Side-chain choices for a minibinder against a cobalamin biosynthesis protein

How does a small protein cover greasy side chains when charged groups lie right beside them? That is the problem at this site on the bifunctional adenosylcobalamin biosynthesis protein from Alphaproteobacteria. Our 68-residue minibinder meets it mainly with a strand, a helix and neighboring loops. The structures are modeled, so every effect on binding is a prediction rather than a measurement.

The target sequence: MAPLEGVTLVLGGARSGKSAFAEKLVAESGLTPVYVATAQIFDEEMRDRIAHHRARRGPDWLLVEEHDDLEGVLARQASRGRAVLVDCLTLWVTNLMLAEADIEARSFALLDALAALESPVVLVSNEVGLGIVPDNRMARDFRDHAGRLNQEVAAHADHVVFMAAGLPMKLKG

The starting binder: MKIKIYLDVIYDEESGLWIFSVFSNLKGEKHKELKEFLFFVYTDYYADHGEVDIDKVINIDDYKKLRR

Predicted starting complex, target first:
């Protein structure tokens, strides 16, 4: 098994196994795992279910909740001896849209942060180009932003994996 | 203006469905678009992390149609 190094982008649709695969990559790296959660969890019942799911990763995972300043979190958390899992870029874009942020500027800042990393990072993102998107402006804007970010991150990544039915397909690296 | 939102997801034992609701400070068509968008984005996330069967998630508006 090759050691985890550089930037890895894990793409997939719903129920593709993308999060589980990314967790496996980081868990098996031999490095201190850091989990960066970008989702905003609004209701208490779902927060409890997600917290239970996170607890199964074990106590040595460092949890960072960051919905916005992803580039800053990476700069602070991706030190030697650590492997960082960002879960996920899809909800990060969603958060930026809801905040009416300059998504293109933030995307460039993220790419700069990835280029400066001292430790491996695995990024999870939803594949948006193959799915059905609701016929409204907000969903189309999301698809455009998320799709563009996926392309830009993939171009910078050392490894890109597409998950299909729980099976990894190497697209790059 | 800042968008303020709240999401609510309730399991209904009678129907076996997860009922998804969105509350926001937006009105009319903008609110409808937000609901559809967040339903799309969050059902994918809940399927991956909340152990929720995505085929069993329904927005509250469609759930009401089934009951009546």
């Amino acid at each position: 098994m090759a050691p985890l190094e550089g930037v890895t982008l894990v793409l997939g649709g719903a129920r593709s196994g993308k999060s589980a695969f990314a967790e496996k990559l980081v868990a098996e790296s031999g490095l201190t795992p850091v989990y960066v959660a970008t989702a905003q969890i609004f209701d208490e019942e779902m927060r409890d279910r997600i917290a239970h799911h996170r607890a199964r990763r074990g106590p040595d995972w460092l949890l960072v909740e960051e919905h916005d300043d992803l580039e800053g979190v990476l700069a602070r958390q991706a030190s030697r001896g650590r492997a960082v899992l960002v879960d996920c870029l899809t909800l990060w874009v969603t958060n930026l849209m809801l905040a009416e942020a300059d998504i293109e500027a933030r995307s460039f800042a993220l790419l700069d942060a990835l280029a400066a990393l001292e430790s491996p990072v695995v990024l999870v993102s939803n594949e948006v180009g193959l799915g059905i998107v609701p016929d409204n402006r907000m969903a189309r804007d999301f698809r455009d932003h998320a799709g563009r970010l996926n392309q830009e991150v993939a171009a910078h990544a050392d490894h890109v994996v597409f998950m299909a039915a729980g099976l990894p397909m190497k697209l790059k690296g | 203006m800042k968008i303020k939102i709240y999401l609510d997801v309730i399991y209904d034992e009678e129907s076996g469905l997860w009922i998804f609701s969105v509350f926001s400070n937006l009105k009319g068509e903008k609110h409808k678009e937000l609901k559809e968008f967040l339903f799309f984005v969050y059902t994918d996330y809940y399927a991956d992390h909340g152990e929720v069967d995505i085929d069993k998630v329904i927005n509250i508006d469609d759930y009401k149609k089934l009951r009546r």

Substitutions are always in the binder, and each candidate is built on, and compared with, the best design so far.

I5P probably leaves the binder holding the target more tightly, by prediction. In the first strand, isoleucine rests against target F42; proline meets target L98 instead, and binder K2 reaches target A99. Proline's restricted backbone may steer this end of the chain toward them. We carry I5P forward.

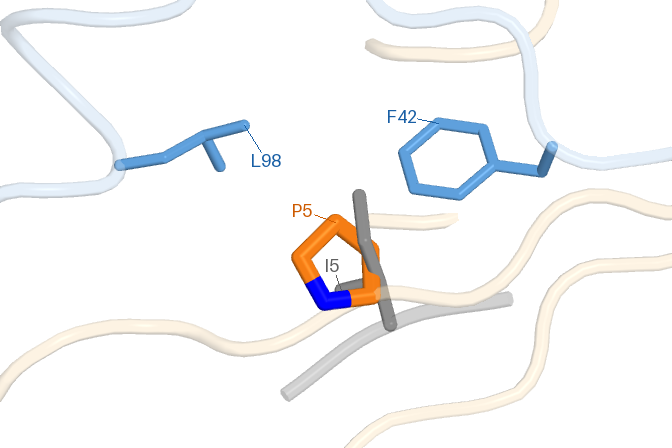
I5P beside target F42 and L98, with the old side chain gray, the new one orange and target residues blue. Each close-up shows one of several predicted models, with close polar atoms joined by dashes; the description keeps to bonds found in a majority of the models.

For the L7I candidate, predicted affinity holds about steady. Both isomers lie against target F42 from the first strand, so the position of the branch seems to matter little. Leucine stays.

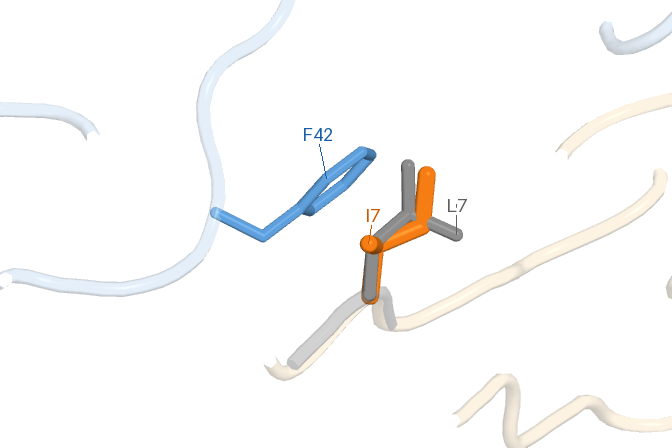
L7I beside target F42.

Y6D with L38G makes the binder far worse at binding in the model. Originally, strand residue Y6 leans on target F42 and helix residue L38 grazes target T94. The candidate cannot be placed reliably, so contacts offer no explanation, although aspartate removes an aromatic surface and glycine tends to loosen helices.

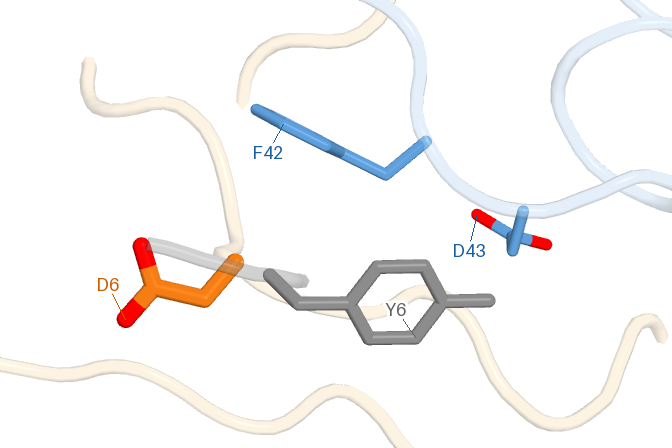
Y6D, laid onto the earlier design's pose, near target F42 and D43.

F40S is predicted to be roughly neutral for binding. On the binder helix, phenylalanine covers target V133 and P134. Serine finds no lasting partner, and binder F37 loses target M97. Those contacts appear dispensable, but without a gain we retain phenylalanine.

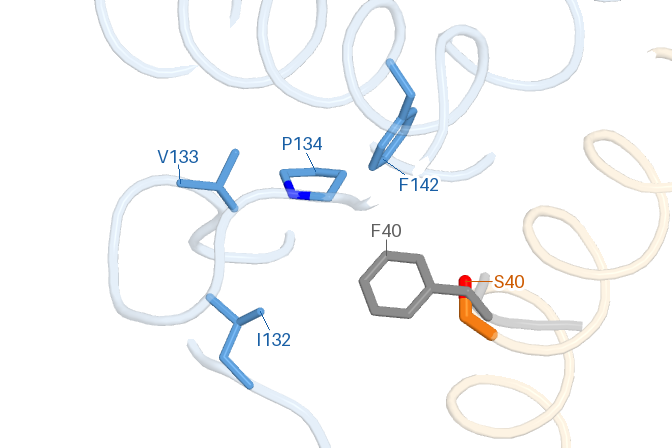
F40S near target I132, V133, P134 and F142.

When F37M and F40Y are introduced, the modeled complex is about as tight as before. Methionine keeps target M97, M138, A139 and F142 but loses T94, while tyrosine adds target I132 and F142. The two helix changes may offset each other, or each may be harmless. Neither is kept.

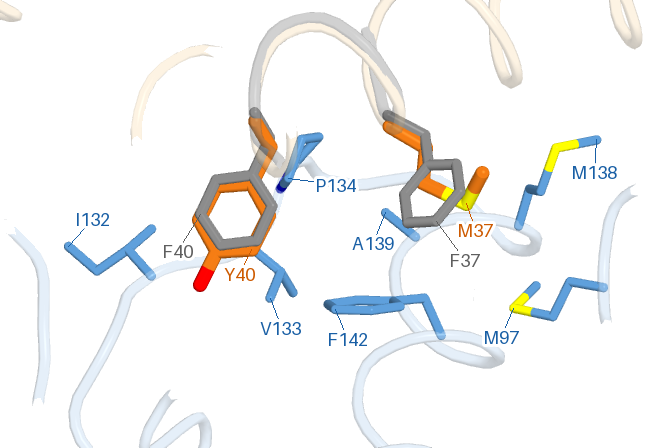
F37M and F40Y among target M97, I132, V133, P134, M138 and F142.

Consider Y6W with Y42Q: predicted affinity is sharply lowered. Tryptophan fails to keep tyrosine's contact with target F42. On the helix, glutamine preserves the hydrogen bond to the backbone of target Q40 but trades target L91 for F42, and binder V41 also loses target L91. Poorer hydrophobic packing could be responsible, through either substitution.

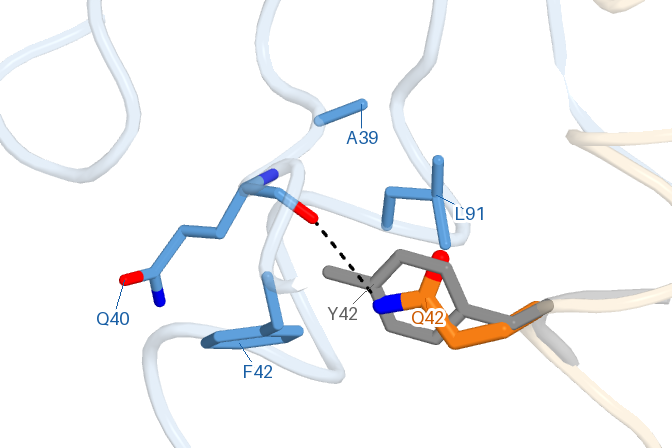
Y42Q near target A39, Q40, F42 and L91.

L7S with H49Y is expected to leave the binder holding on much less tightly. Serine only brushes target F42, which leucine covered. On the helix, histidine's hydrogen bonds to target S19 and D87 give way to tyrosine packing against target Y35, with I50 still touched. Both losses plausibly hurt.

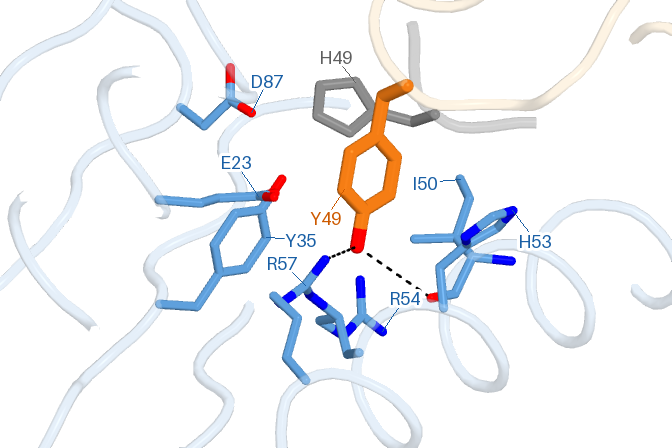
H49Y among target Y35, I50, H53 and D87.

For the candidate with Y6L and V41Y, computed affinity declines steeply. Leucine hardly reaches target F42. Valine on the helix fits against target L91 and F142, whereas tyrosine keeps only F142, and binder Y42 loses its hydrogen bond to target Q40. The new ring may be too bulky here.

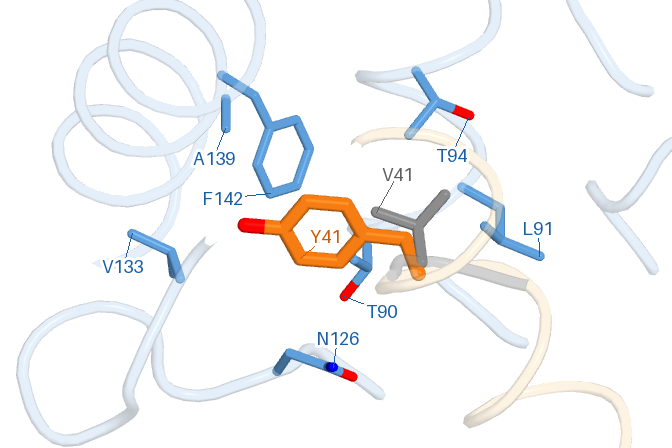
V41Y among target L91, T94, V133 and F142.

Y6K with L34F makes the binder bind worse, according to the prediction. The helix phenylalanine keeps leucine's contact with target M138 and adds target L98, but binder P5 shifts from that L98 to target F42, which lysine scarcely touches. The added packing apparently fails to repay what is lost.

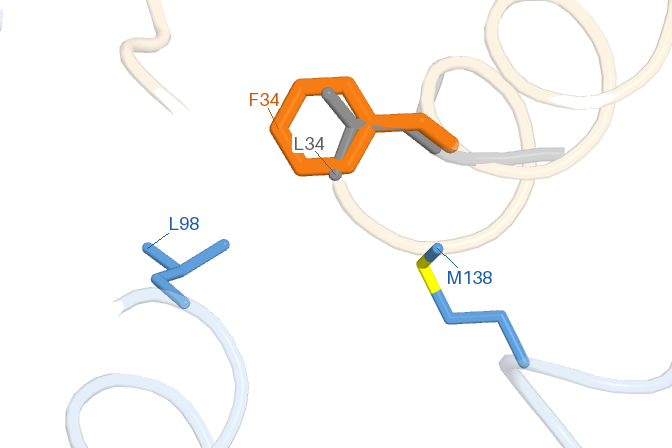
L34F beside target L98 and M138.

L7K with Y45T is predicted to be strongly unfavorable. Beforehand, binder L7 contacts target F42, and helix residue Y45 nestles among target A39, I41, I50 and L91. No trustworthy arrangement emerges afterward, so lost hydrophobic packing is only a guess at the cause.

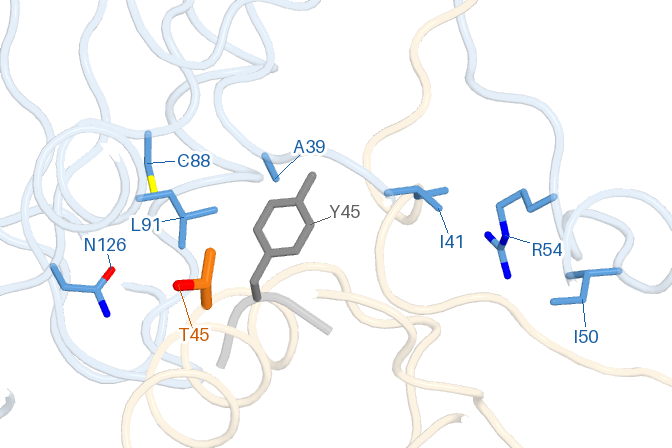
Y45T near target A39, I41, I50 and L91.

When Y6L and Y45F are introduced, the modeled complex is weaker. Phenylalanine keeps the packing partners of binder Y45, while leucine again only skims target F42. That casts suspicion on position 6, though the missing hydroxyl may matter too. Since Y6L fares worse alongside V41Y, that substitution looks costlier than Y45F.

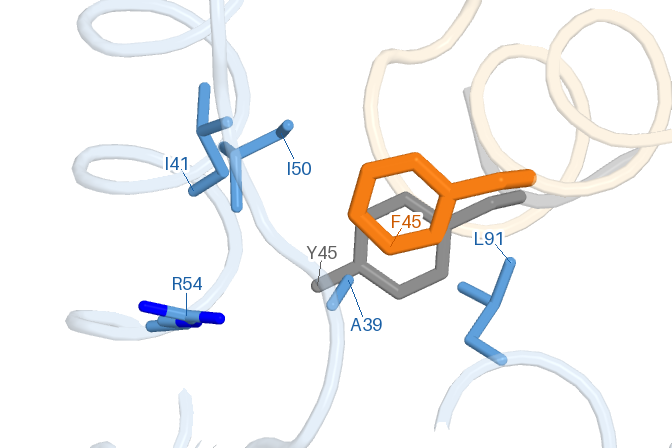
Y45F among target A39, I41, I50, R54 and L91.

Take L7V with D55P: computed affinity is lowered. Valine still meets target F42, but proline removes a salt bridge from the binder loop to target R15. Binder I54 also leaves that arginine, and binder D44 loses its salt bridge to target K18. The loop change seems the likelier cause.

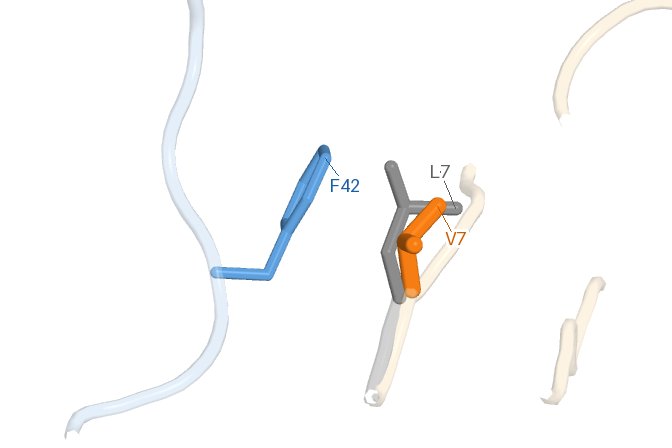
L7V beside target F42.

D8S with E51L probably tightens binding, the model suggests. Serine removes a negative charge from the strand, close to target D43. In the loop, glutamate has a salt bridge to target R56 and a backbone hydrogen bond to target R49; leucine instead settles against target M46, R49, I50 and H53. Binder V9 also gains a backbone hydrogen bond to target D43. Less repulsion, more packing or both could explain the gain, and we carry both substitutions forward.

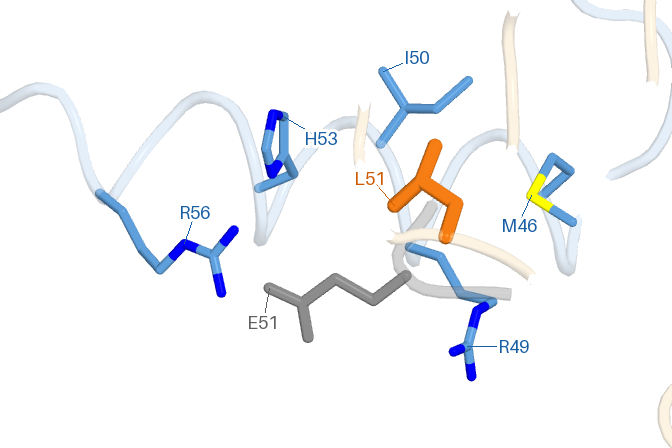
E51L among target M46, R49, I50, H53 and R56.

For the candidate with L7I and D44Q, predicted affinity improves. Isoleucine keeps target F42. On the helix, glutamine stays against target A14 but gives up aspartate's salt bridge to target K18 and hydrogen bonds to target A14 and N126. Meanwhile binder Y46 gains target I41, and binder D48 swaps a hydrogen bond to target S19 for one to the backbone of target R15. L7I alone is neutral in the earlier background, which points toward D44Q, though the contacts do not clearly explain why. Both are kept.

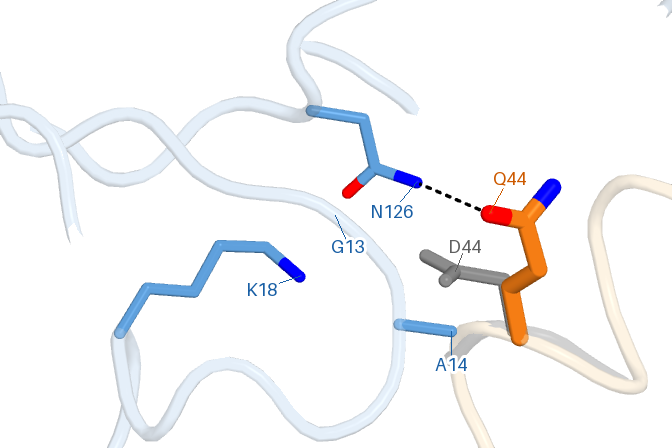
D44Q near target G13, A14, K18 and N126.

I7P with F37L makes predicted binding far worse. Proline still touches target F42 but may distort the strand, as binder P5 loses target F42 and binder Y6 loses target D43. On the helix, leucine holds target M138 and F142 while surrendering T94, M97 and A139. Either change could account for the drop.

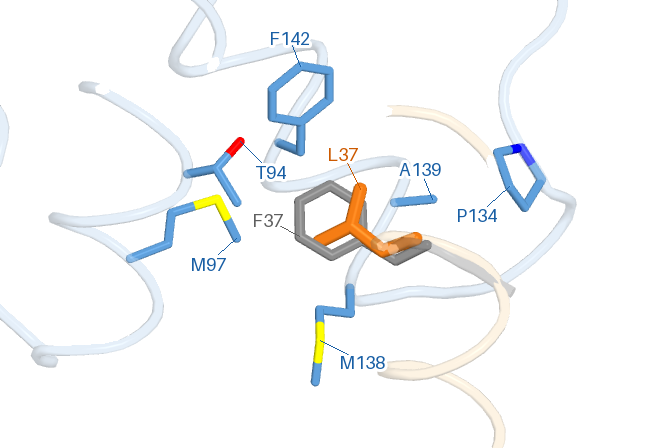
F37L among target T94, M97, M138, A139 and F142.

M1G with F37Y is computed to be about neutral. Glycine loses the backbone hydrogen bond from the binder's tip to target E100. Tyrosine keeps most of phenylalanine's neighbors, losing target M97 and adding a hydrogen bond to target T94. The hydroxyl seems tolerated, but the best design so far stands.

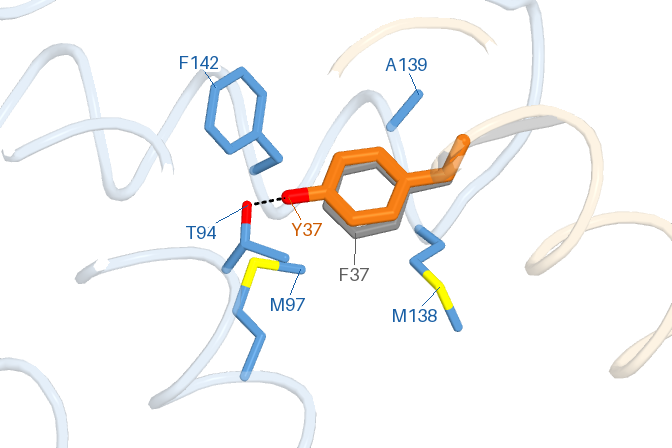
F37Y among target T94, M97, M138, A139 and F142.

When Y6R and E33L are introduced, the predicted complex is weaker. On the helix, leucine keeps glutamate's contact with target N136 and adds a backbone hydrogen bond to it. Arginine, however, merely grazes target F42, where tyrosine lies against both F42 and D43. Losing that ring is again a plausible cause.

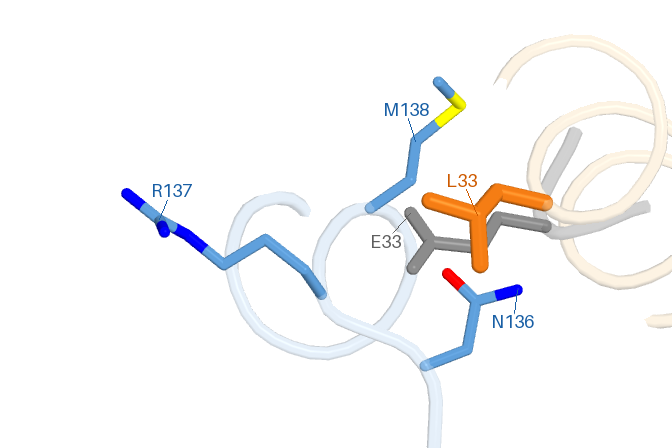
E33L near target N136, R137 and M138.

The best design overall carries I5P, L7I, D8S, D44Q and E51L. It is predicted to bind far better than the start, with a confidently modeled interface.

Its sequence: MKIKPYISVIYDEESGLWIFSVFSNLKGEKHKELKEFLFFVYTQYYADHGLVDIDKVINIDDYKKLRR

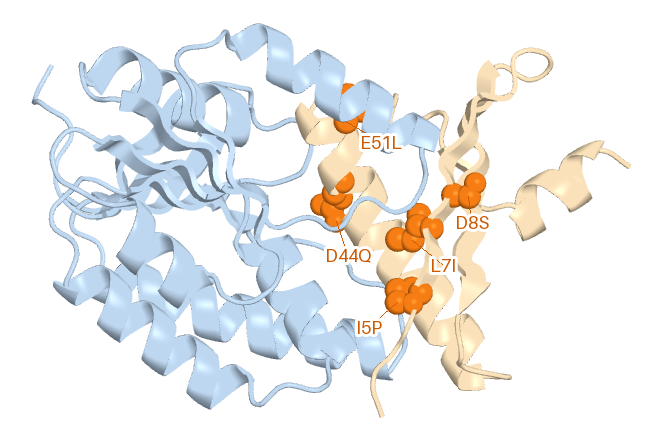
The final complex, with the target pale blue, the binder pale orange and side chains that differ from the start as orange spheres.

So what does this target want? Along the binder strand, the predictions favor proline at 5, tyrosine at 6 and leucine or isoleucine at 7, gathered around target F42, with uncharged serine at 8 beside target D43. Every candidate replacing binder Y6 loses ground, although each carries a second substitution.

On the binder helix, they favor a large, mostly nonpolar residue at 37 against target M138 and F142, compact valine at 41 and tyrosines at 42 and 45 around target L91, glutamine at 44, and histidine at 49 bonding to target D87. Position 40 is forgiving. In the following loop, they favor leucine at 51 against the target helix and aspartate at 55 beside target R15.

On the evidence of paired changes, the predictions argue against a polar residue or proline at binder position 7, glycine at 38, extra bulk at 41, losing the rings at 42 or 45, and giving up the polar contacts at 49 and 55.